Side chain choices in a minibinder against a bacterial SRPBCC family protein

A helix-borne tyrosine, offering both a ring to pack against and a hydroxyl for hydrogen bonding, marks this site on a bacterial SRPBCC family protein. All structures and binding effects here are inferred by computation rather than observed.

Target sequence: MRISKISDNYRKSITSKIQLSFNVEHIWKAISKESNLELFHPYCKRNPILIWNDDGHEDEIHYMNGFVLKRKFVAWKKNVGYDLVIGNQKHEQSFVSWRLTEFEKPEICSLSISIYPYLFNLGLKFYDRIPFELYIRPKLSSYLDSVLGGLKWHLDNNKPTPKNHFGPHKWFS

Starting binder: PTKEEMLAELGKKAVKIIKKYGPIIIKLLKELAKALKEEGSPEGPRSKKLIKKTEKYMIKMFDGLMQLKLEYLKWEQKN

Co-folded model of the target and the binder:
């Protein structure tokens, strides 16, 4: 179930999931602490916080290729997930939703990430015609699989996931 | 460079990418239409090959165009 309604403004999404052999509290701690993307996100160079307290969460993701995006969390529920908008200051924002679901056994959880990309309202009209299903969906699906795989690797090995661990990504590396 | 100058430069590069891949893709689509007519199905061996080849060149073209978009966004971050 959604914990915000922001996704209603978007027509298309990409979702990836992974199964993790850890209880929900363990996984939540890993994805909710300050600068967590530095530990598991294979394309994240740095993950500085801007605001990280009971009143709100905002941070930046600095990708390996020098892109910087700001994350602003708009819904946050311990052991359930969070919703955020991501982008830069000059363009419309993509919406992202992370969700934990306990499996039949409490030591097994599913984590899903859904991206609702901002594809239809950029000011660069010529470039806005990149087809979603042929090009965008495979690129973002590969990205999400690597982020989730990075988290699994980090949890399984108790170490920061190496950068580009699953190979480089043309948009982020 | 100004925003207008940057967009003009990237537009010229985008045109070059389309001129490089556009005719190849159009030729492959014509060949695919013929193969589909002859084989009656996209699962025919010639049609299947042509679909994959057409997709490969489309992805190459979009990779190039997306890199220009990323170049613009990165420039915009600094300015």
């Amino acid at each position: 179930m959604r914990i915000s309604k922001i996704s209603d403004n978007y027509r298309k999404s990409i979702t990836s999931k992974i199964q993790l052999s850890f209880n929900v509290e363990h996984i939540w701690k890993a994805i909710s602490k300050e600068s967590n993307l530095e530990l598991f996100h294979p394309y994240c160079k740095r993950n500085p916080i801007l605001i990280w307290n009971d009143d709100g969460h905002e941070d930046e993701i600095h990708y390996m290729n020098g892109f910087v995006l700001k994350r602003k969390f708009v819904a946050w529920k311990k052991n359930v997930g969070y919703d955020l908008v991501i982008g830069n200051q000059k363009h419309e924002q993509s919406f992202v939703s992370w969700r934990l679901t306990e499996f039949e056994k409490p030591e097994i959880c599913s984590l899903s990430i859904s991206i609702y990309p901002y594809l239809f309202n950029l000011g660069l009209k010529f470039y806005d015609r990149i087809p979603f299903e042929l090009y965008i969906r495979p690129k973002l699906s590969s990205y999400l699989d690597s982020v989730l795989g990075g988290l699994k690797w980090h949890l399984d090995n108790n170490k920061p996931t190496p950068k580009n661990h699953f190979g480089p990504h043309k948009w982020f590396s | 460079p100004t925003k207008e100058e940057m967009l003009a430069e990237l537009g010229k590069k985008a045109v070059k990418i389309i001129k490089k891949y556009g005719p190849i893709i159009i030729k492959l689509l014509k060949e695919l239409a013929k193969a589909l007519k002859e084989e009656g199905s996209p699962e025919g061996p010639r049609s299947k090959k042509l679909i994959k080849k057409t997709e490969k060149y489309m992805i190459k073209m979009f990779d190039g165009l997306m890199q220009l978009k990323l170049e613009y966004l990165k420039w915009e971050q600094k300015n």

The 79-residue binder uses mainly its second helix. Its Ile59, Phe62, Asp63 and Met66 surround that tyrosine, target Tyr135, while later turns reach the target strand carrying Phe67. Edits are on binder helix 2 unless noted. Each design is compared with the reference, meaning the best so far.

D63E+M66K+Q77S ranks far lower than the starting reference. No reliable pose emerges. Originally, Asp63 hydrogen bonds to target Tyr135 and pairs with Lys139 and Lys170, Met66 lies against target Tyr135 and Trp171, and Gln77 bonds to the target's Val68 backbone. Burying a lysine among aromatics could be costly, but any of the edits may contribute.

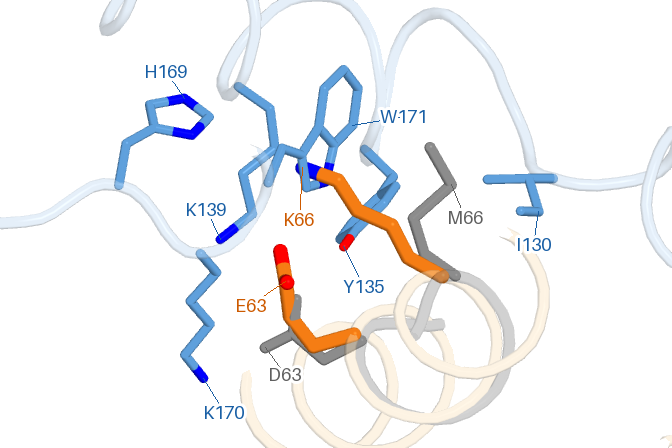
D63E+M66K laid onto the earlier pose, with old side chains gray, new ones orange and target residues, including Tyr135, Lys170 and Trp171, blue. In every panel, a dashed line is a polar contact in that particular model; the text follows the consensus of the predictions, so the two can differ.

M58V+Y72L is about level with the reference by the score. Valine still reaches target Leu134, and position 72 has no steady contact either way. Binder Glu76 loses its packing with target Lys90 and its hydrogen bond to His91, at no apparent net cost. The reference stays.

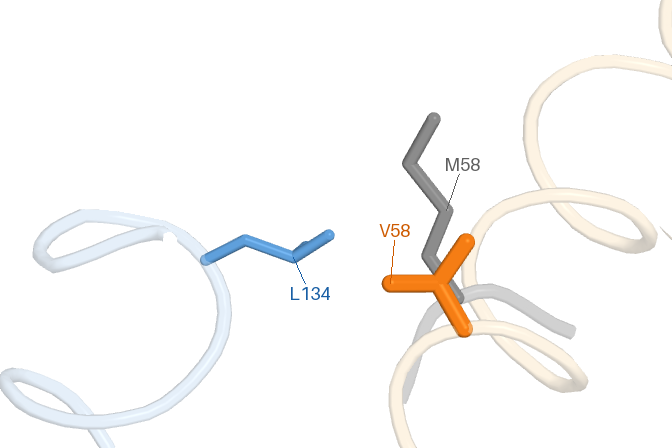
M58V beside target Leu134.

K74Q+E76Y also ranks about the same and is not kept. Gln74 preserves the hydrogen bond to the target's Asn65 backbone, but positions 74 and 70 both leave target Phe67. Tyr76 gives up target Lys90 and His91 and only grazes Gln89. The contacts don't explain why these losses are tolerated.

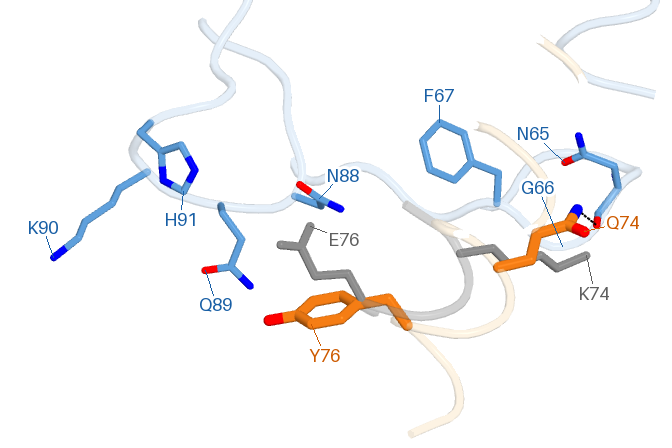
K74Q+E76Y near target Asn65, Phe67, Gln89, Lys90 and His91.

M58Y+Q67N underperforms in silico. Tyrosine meets target Leu134 as methionine does, but the shorter Asn67 loses the hydrogen bond to the target's Lys170 backbone, and binder Leu70 leaves target Phe67. Either these losses or the added bulk at 58 could be responsible.

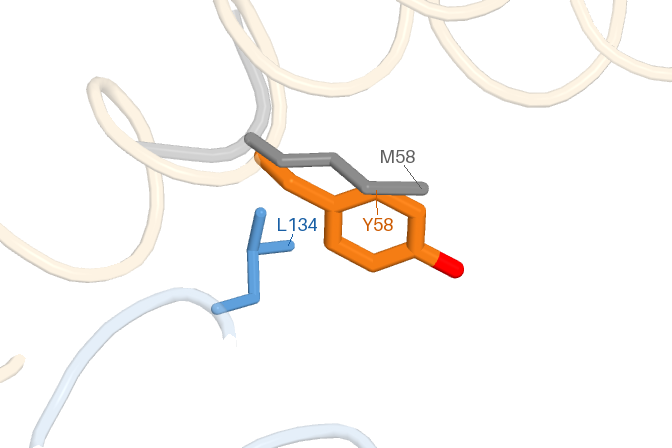
M58Y beside target Leu134.

L10E+K74M outperforms the reference in silico and replaces it. Position 10, on helix 1, has no steady target contact before or after. Met74 trades lysine's backbone hydrogen bond for packing across target Asn65, Gly66 and Phe67, while binder Gln67 loses its own backbone bond. A flexible nonpolar chain plausibly suits this glycine and phenylalanine surface, though the edits are not tested separately.

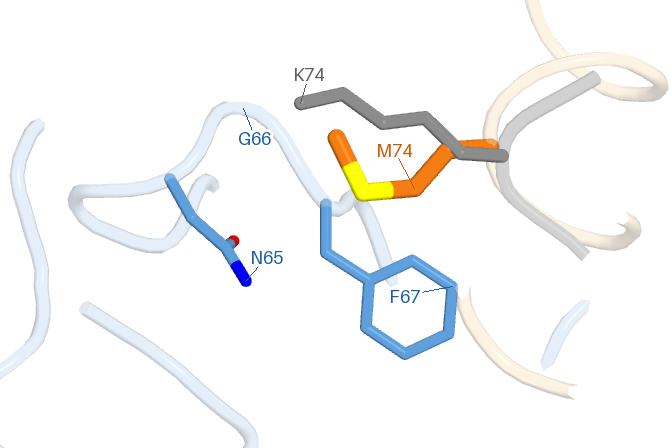
K74M with target Asn65, Gly66 and Phe67.

E55V+L70Y is far inferior by the score. Position 55 still touches target Leu134, and position 70 still touches target Phe67 and Trp171, but the pose shifts. Tyrosine may fit poorly between those two rings, forcing the helix to move.

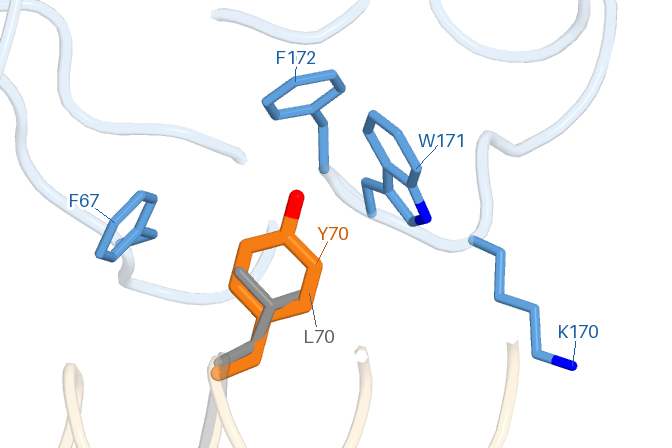
L70Y among target Phe67, Lys170, Trp171 and Phe172.

M66L+K69Y+E76T ranks lower. Leu66 retains target Tyr135 and Trp171, and position 69 swaps a glancing contact with target Leu119 for one with Glu92. Thr76 lets go of target Lys90 and His91, the pose shifts, and binder Gln77 loses a bond to the target's Gly66 backbone. This end of the helix seems less well anchored.

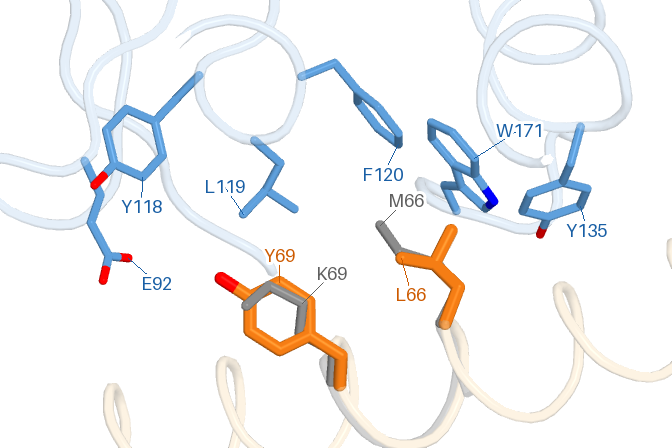
M66L+K69Y near target Glu92, Leu119, Tyr135 and Trp171.

E10L+K69Y+K78D is superior by the score and becomes the reference. Neither the restored Leu10 nor position 78 makes steady target contact. Where lysine only brushes target Leu119, Tyr69 packs against it and hydrogen bonds to Tyr118, although binder Leu70 leaves target Phe67. The tyrosine is a likely contributor, but it lacks these contacts in the preceding design, so its value seems to depend on its neighbours.

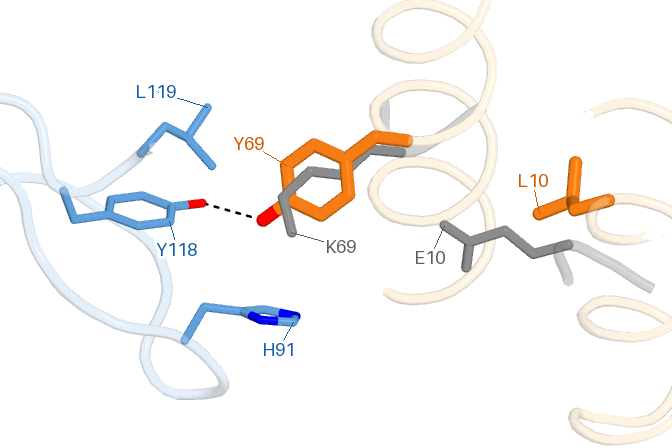
K69Y+E10L, with target His91, Tyr118 and Leu119.

With I59L+M74Y+E76D, the design underperforms in silico. Leu59 adds target Tyr135 to its Leu134 contact, and Tyr74 covers target Gly66 and Phe67 as methionine does. Asp76 keeps the bond to target His91 and forms a salt bridge and backbone hydrogen bond with Lys90. These reasonable-looking contacts leave the drop unexplained.

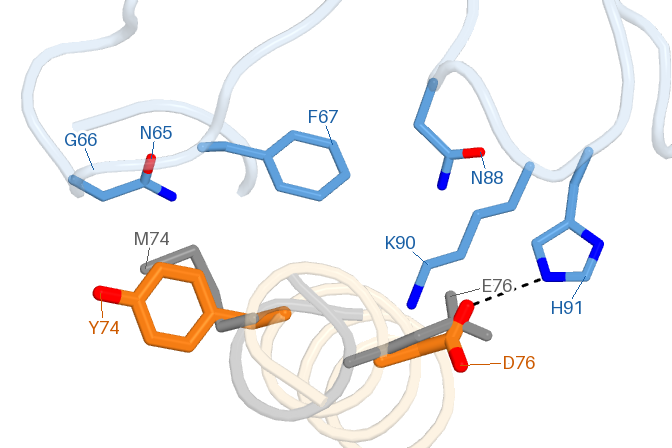
E76D+M74Y near target Gly66, Phe67, Lys90 and His91.

F62D+Y69A+L73F ranks far lower. Asp62 puts a carboxylate where phenylalanine meets target Pro131 and Tyr135, probably paying heavily to shed water. Ala69 abandons target Tyr118 and Leu119 for Tyr127, and Phe73 keeps target Phe67 while exchanging His91 for Asn88 and Leu122. New contacts elsewhere, with target Phe126 and Lys139, do not compensate.

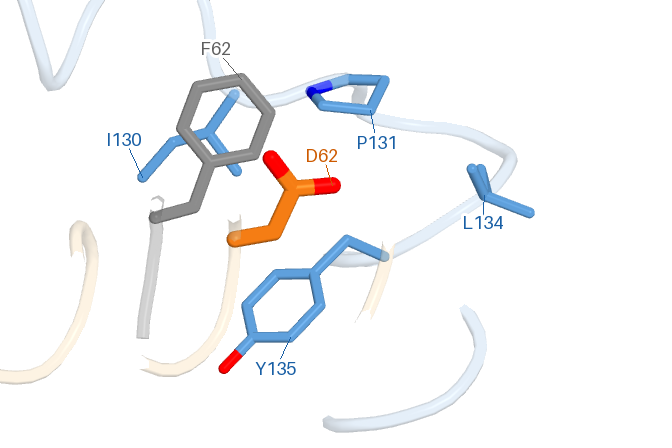
F62D against target Ile130, Pro131, Leu134 and Tyr135.

By the score, M58R+L70M is far inferior. Arg58 still lies on target Leu134, Met70 adds target Phe67 to its Trp171 contact, and binder Asp63 regains a salt bridge with target Lys139. The contacts alone don't account for this. A charge beside leucine, or the loss of leucine's branched shape at 70, might.

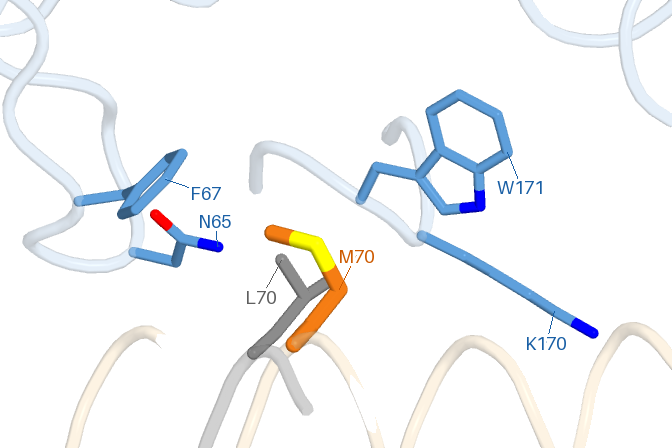
L70M near target Asn65, Phe67, Lys170 and Trp171.

E55T+D63R+E76M underperforms by a wide margin in silico. The binder cannot be placed with confidence. In the reference, Glu55 touches target Leu134, Glu76 engages target Lys90 and His91, and Asp63 links target Tyr135 and Lys170. Arginine at 63 would face target lysines, so repulsion is a plausible part of the cause.

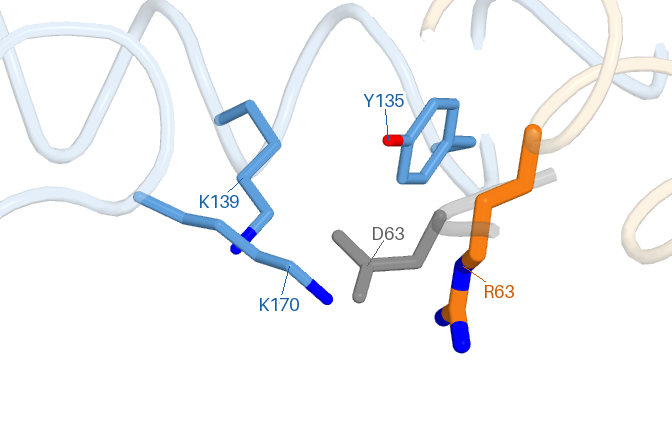
D63R with target Tyr135, Lys139 and Lys170.

L73R+M74E ranks lower than the reference. Both new side chains still touch target Phe67, as binder Leu70 now does, but Arg73 loses target His91 and Glu74 loses target Gly66. Two charged groups probably cover this largely nonpolar patch less well than leucine and methionine.

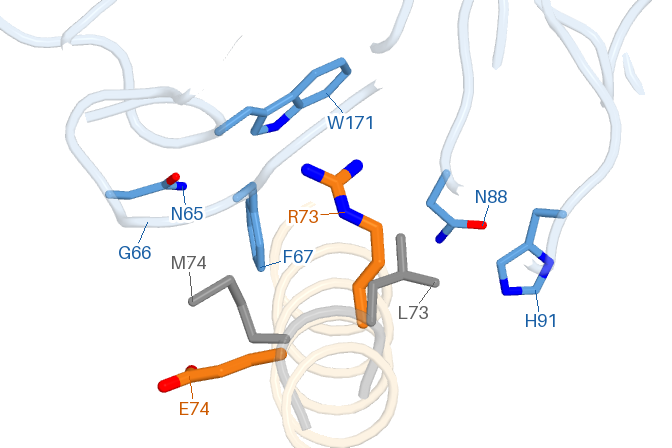
L73R+M74E around target Gly66, Phe67 and His91.

F62Y+M66F roughly ties with the reference in silico and is not carried forward. Tyr62 keeps target Pro131 and Tyr135, while Phe66 keeps target Tyr135 and Trp171 and exchanges Leu119 for Ile136. Both positions appear to have room for an aromatic ring that preserves the packing.

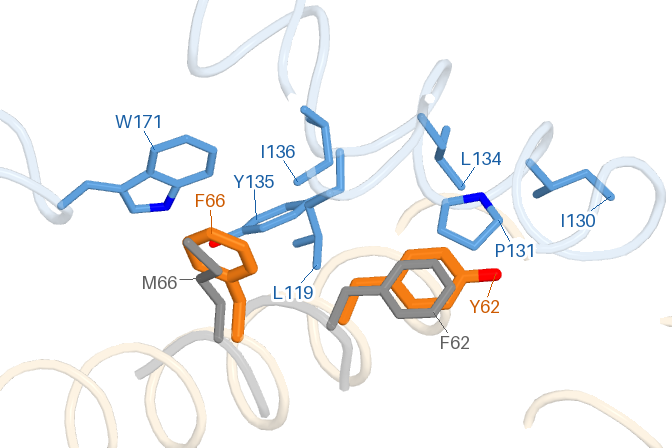
F62Y+M66F among target Leu119, Pro131, Tyr135, Ile136 and Trp171.

Y69V+Q77L is inferior by the score. Valine no longer reaches target Tyr118 or Leu119. Leu77 still touches target Phe67 but has no amide to bond with the backbone of Gly66 and Val68. Both edits remove hydrogen bonds, and either loss could matter.

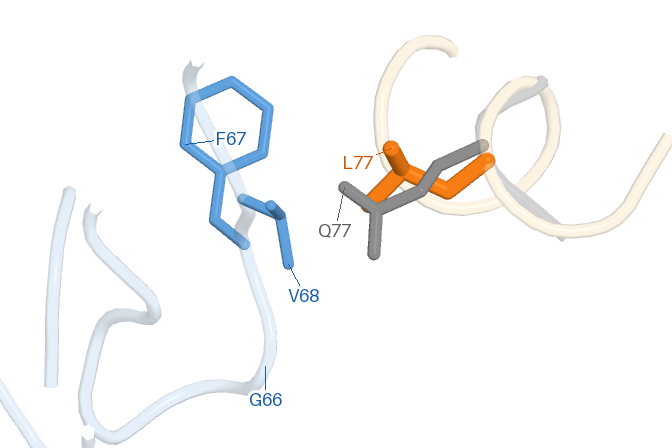
Q77L beside target Gly66, Phe67 and Val68.

I59V+D63P+Y69Q ranks far lower. No dependable pose is predicted. The edits replace the side chains that meet target Leu134 (from 59), Tyr135 and Lys170 (from 63), and Tyr118 and Leu119 (from 69). Proline is the natural suspect, since it removes the carboxylate and tends to disrupt a helix.

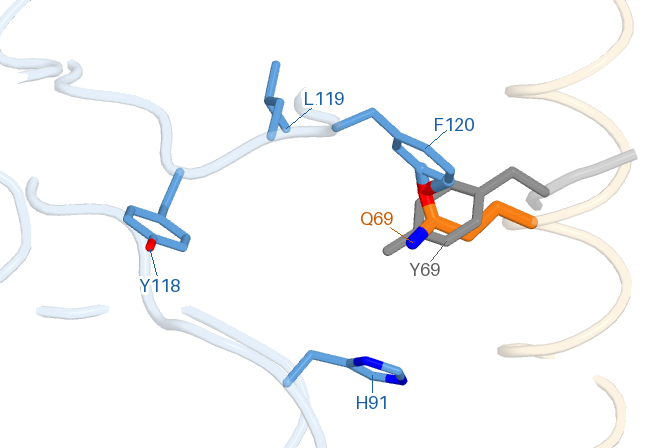
Y69Q with target His91, Tyr118, Leu119 and Phe120.

E55K+D63I+L70G underperforms heavily in silico. Its placement is again uncertain. Lys55 reverses a charge beside target Leu134, and isoleucine cannot reproduce aspartate's polar bonds to target Tyr135 and Lys170. Glycine leaves no side chain for target Trp171 and may also loosen the helix.

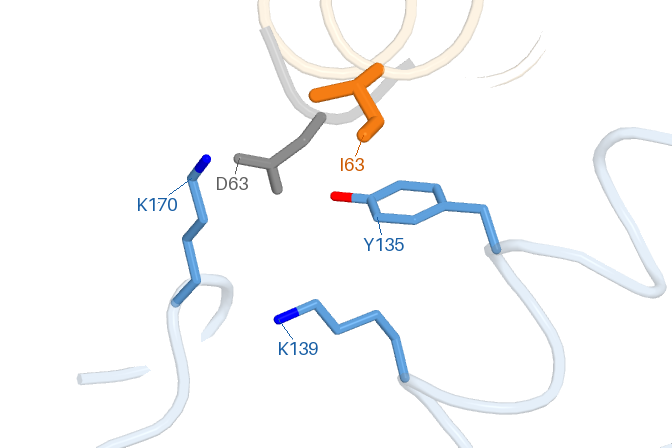
D63I with target Tyr135, Lys139 and Lys170.

The best design overall comes from E10L+K69Y+K78D and differs from the start by K69Y+K74M+K78D. It ranks far higher than the start, and its interface is confidently predicted.

Final binder: PTKEEMLAELGKKAVKIIKKYGPIIIKLLKELAKALKEEGSPEGPRSKKLIKKTEKYMIKMFDGLMQLYLEYLMWEQDN

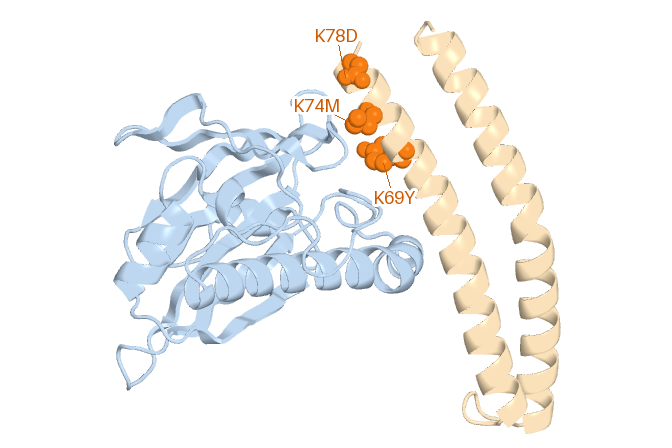
The final complex, with the target pale blue, the binder pale orange and the side chains changed by K69Y+K74M+K78D as orange spheres.

The predictions favor a long binder helix with a nonpolar face and a few well-placed polar groups. Binder Glu55, Met58 and Ile59 cover target Leu134. Large hydrophobic or aromatic side chains at 62 and 66 flank target Tyr135, and Leu70 meets target Trp171. Uncharged Leu73 and Met74 suit the surface around target Phe67. For polar contacts, the favored binder residues are Asp63 for target Tyr135 and Lys170, Tyr69 for target Tyr118, and Gln77 for the target strand's backbone. Binder Glu76 engages target His91 but appears more negotiable.

The predictions argue most strongly against replacing binder Asp63 or Leu70, since every design that does so ranks far lower. They also disfavor charge at 58 or 62, a charged pair at 73 and 74, and small side chains at 69. Because the edits always come in combination, each single-position preference remains an inference.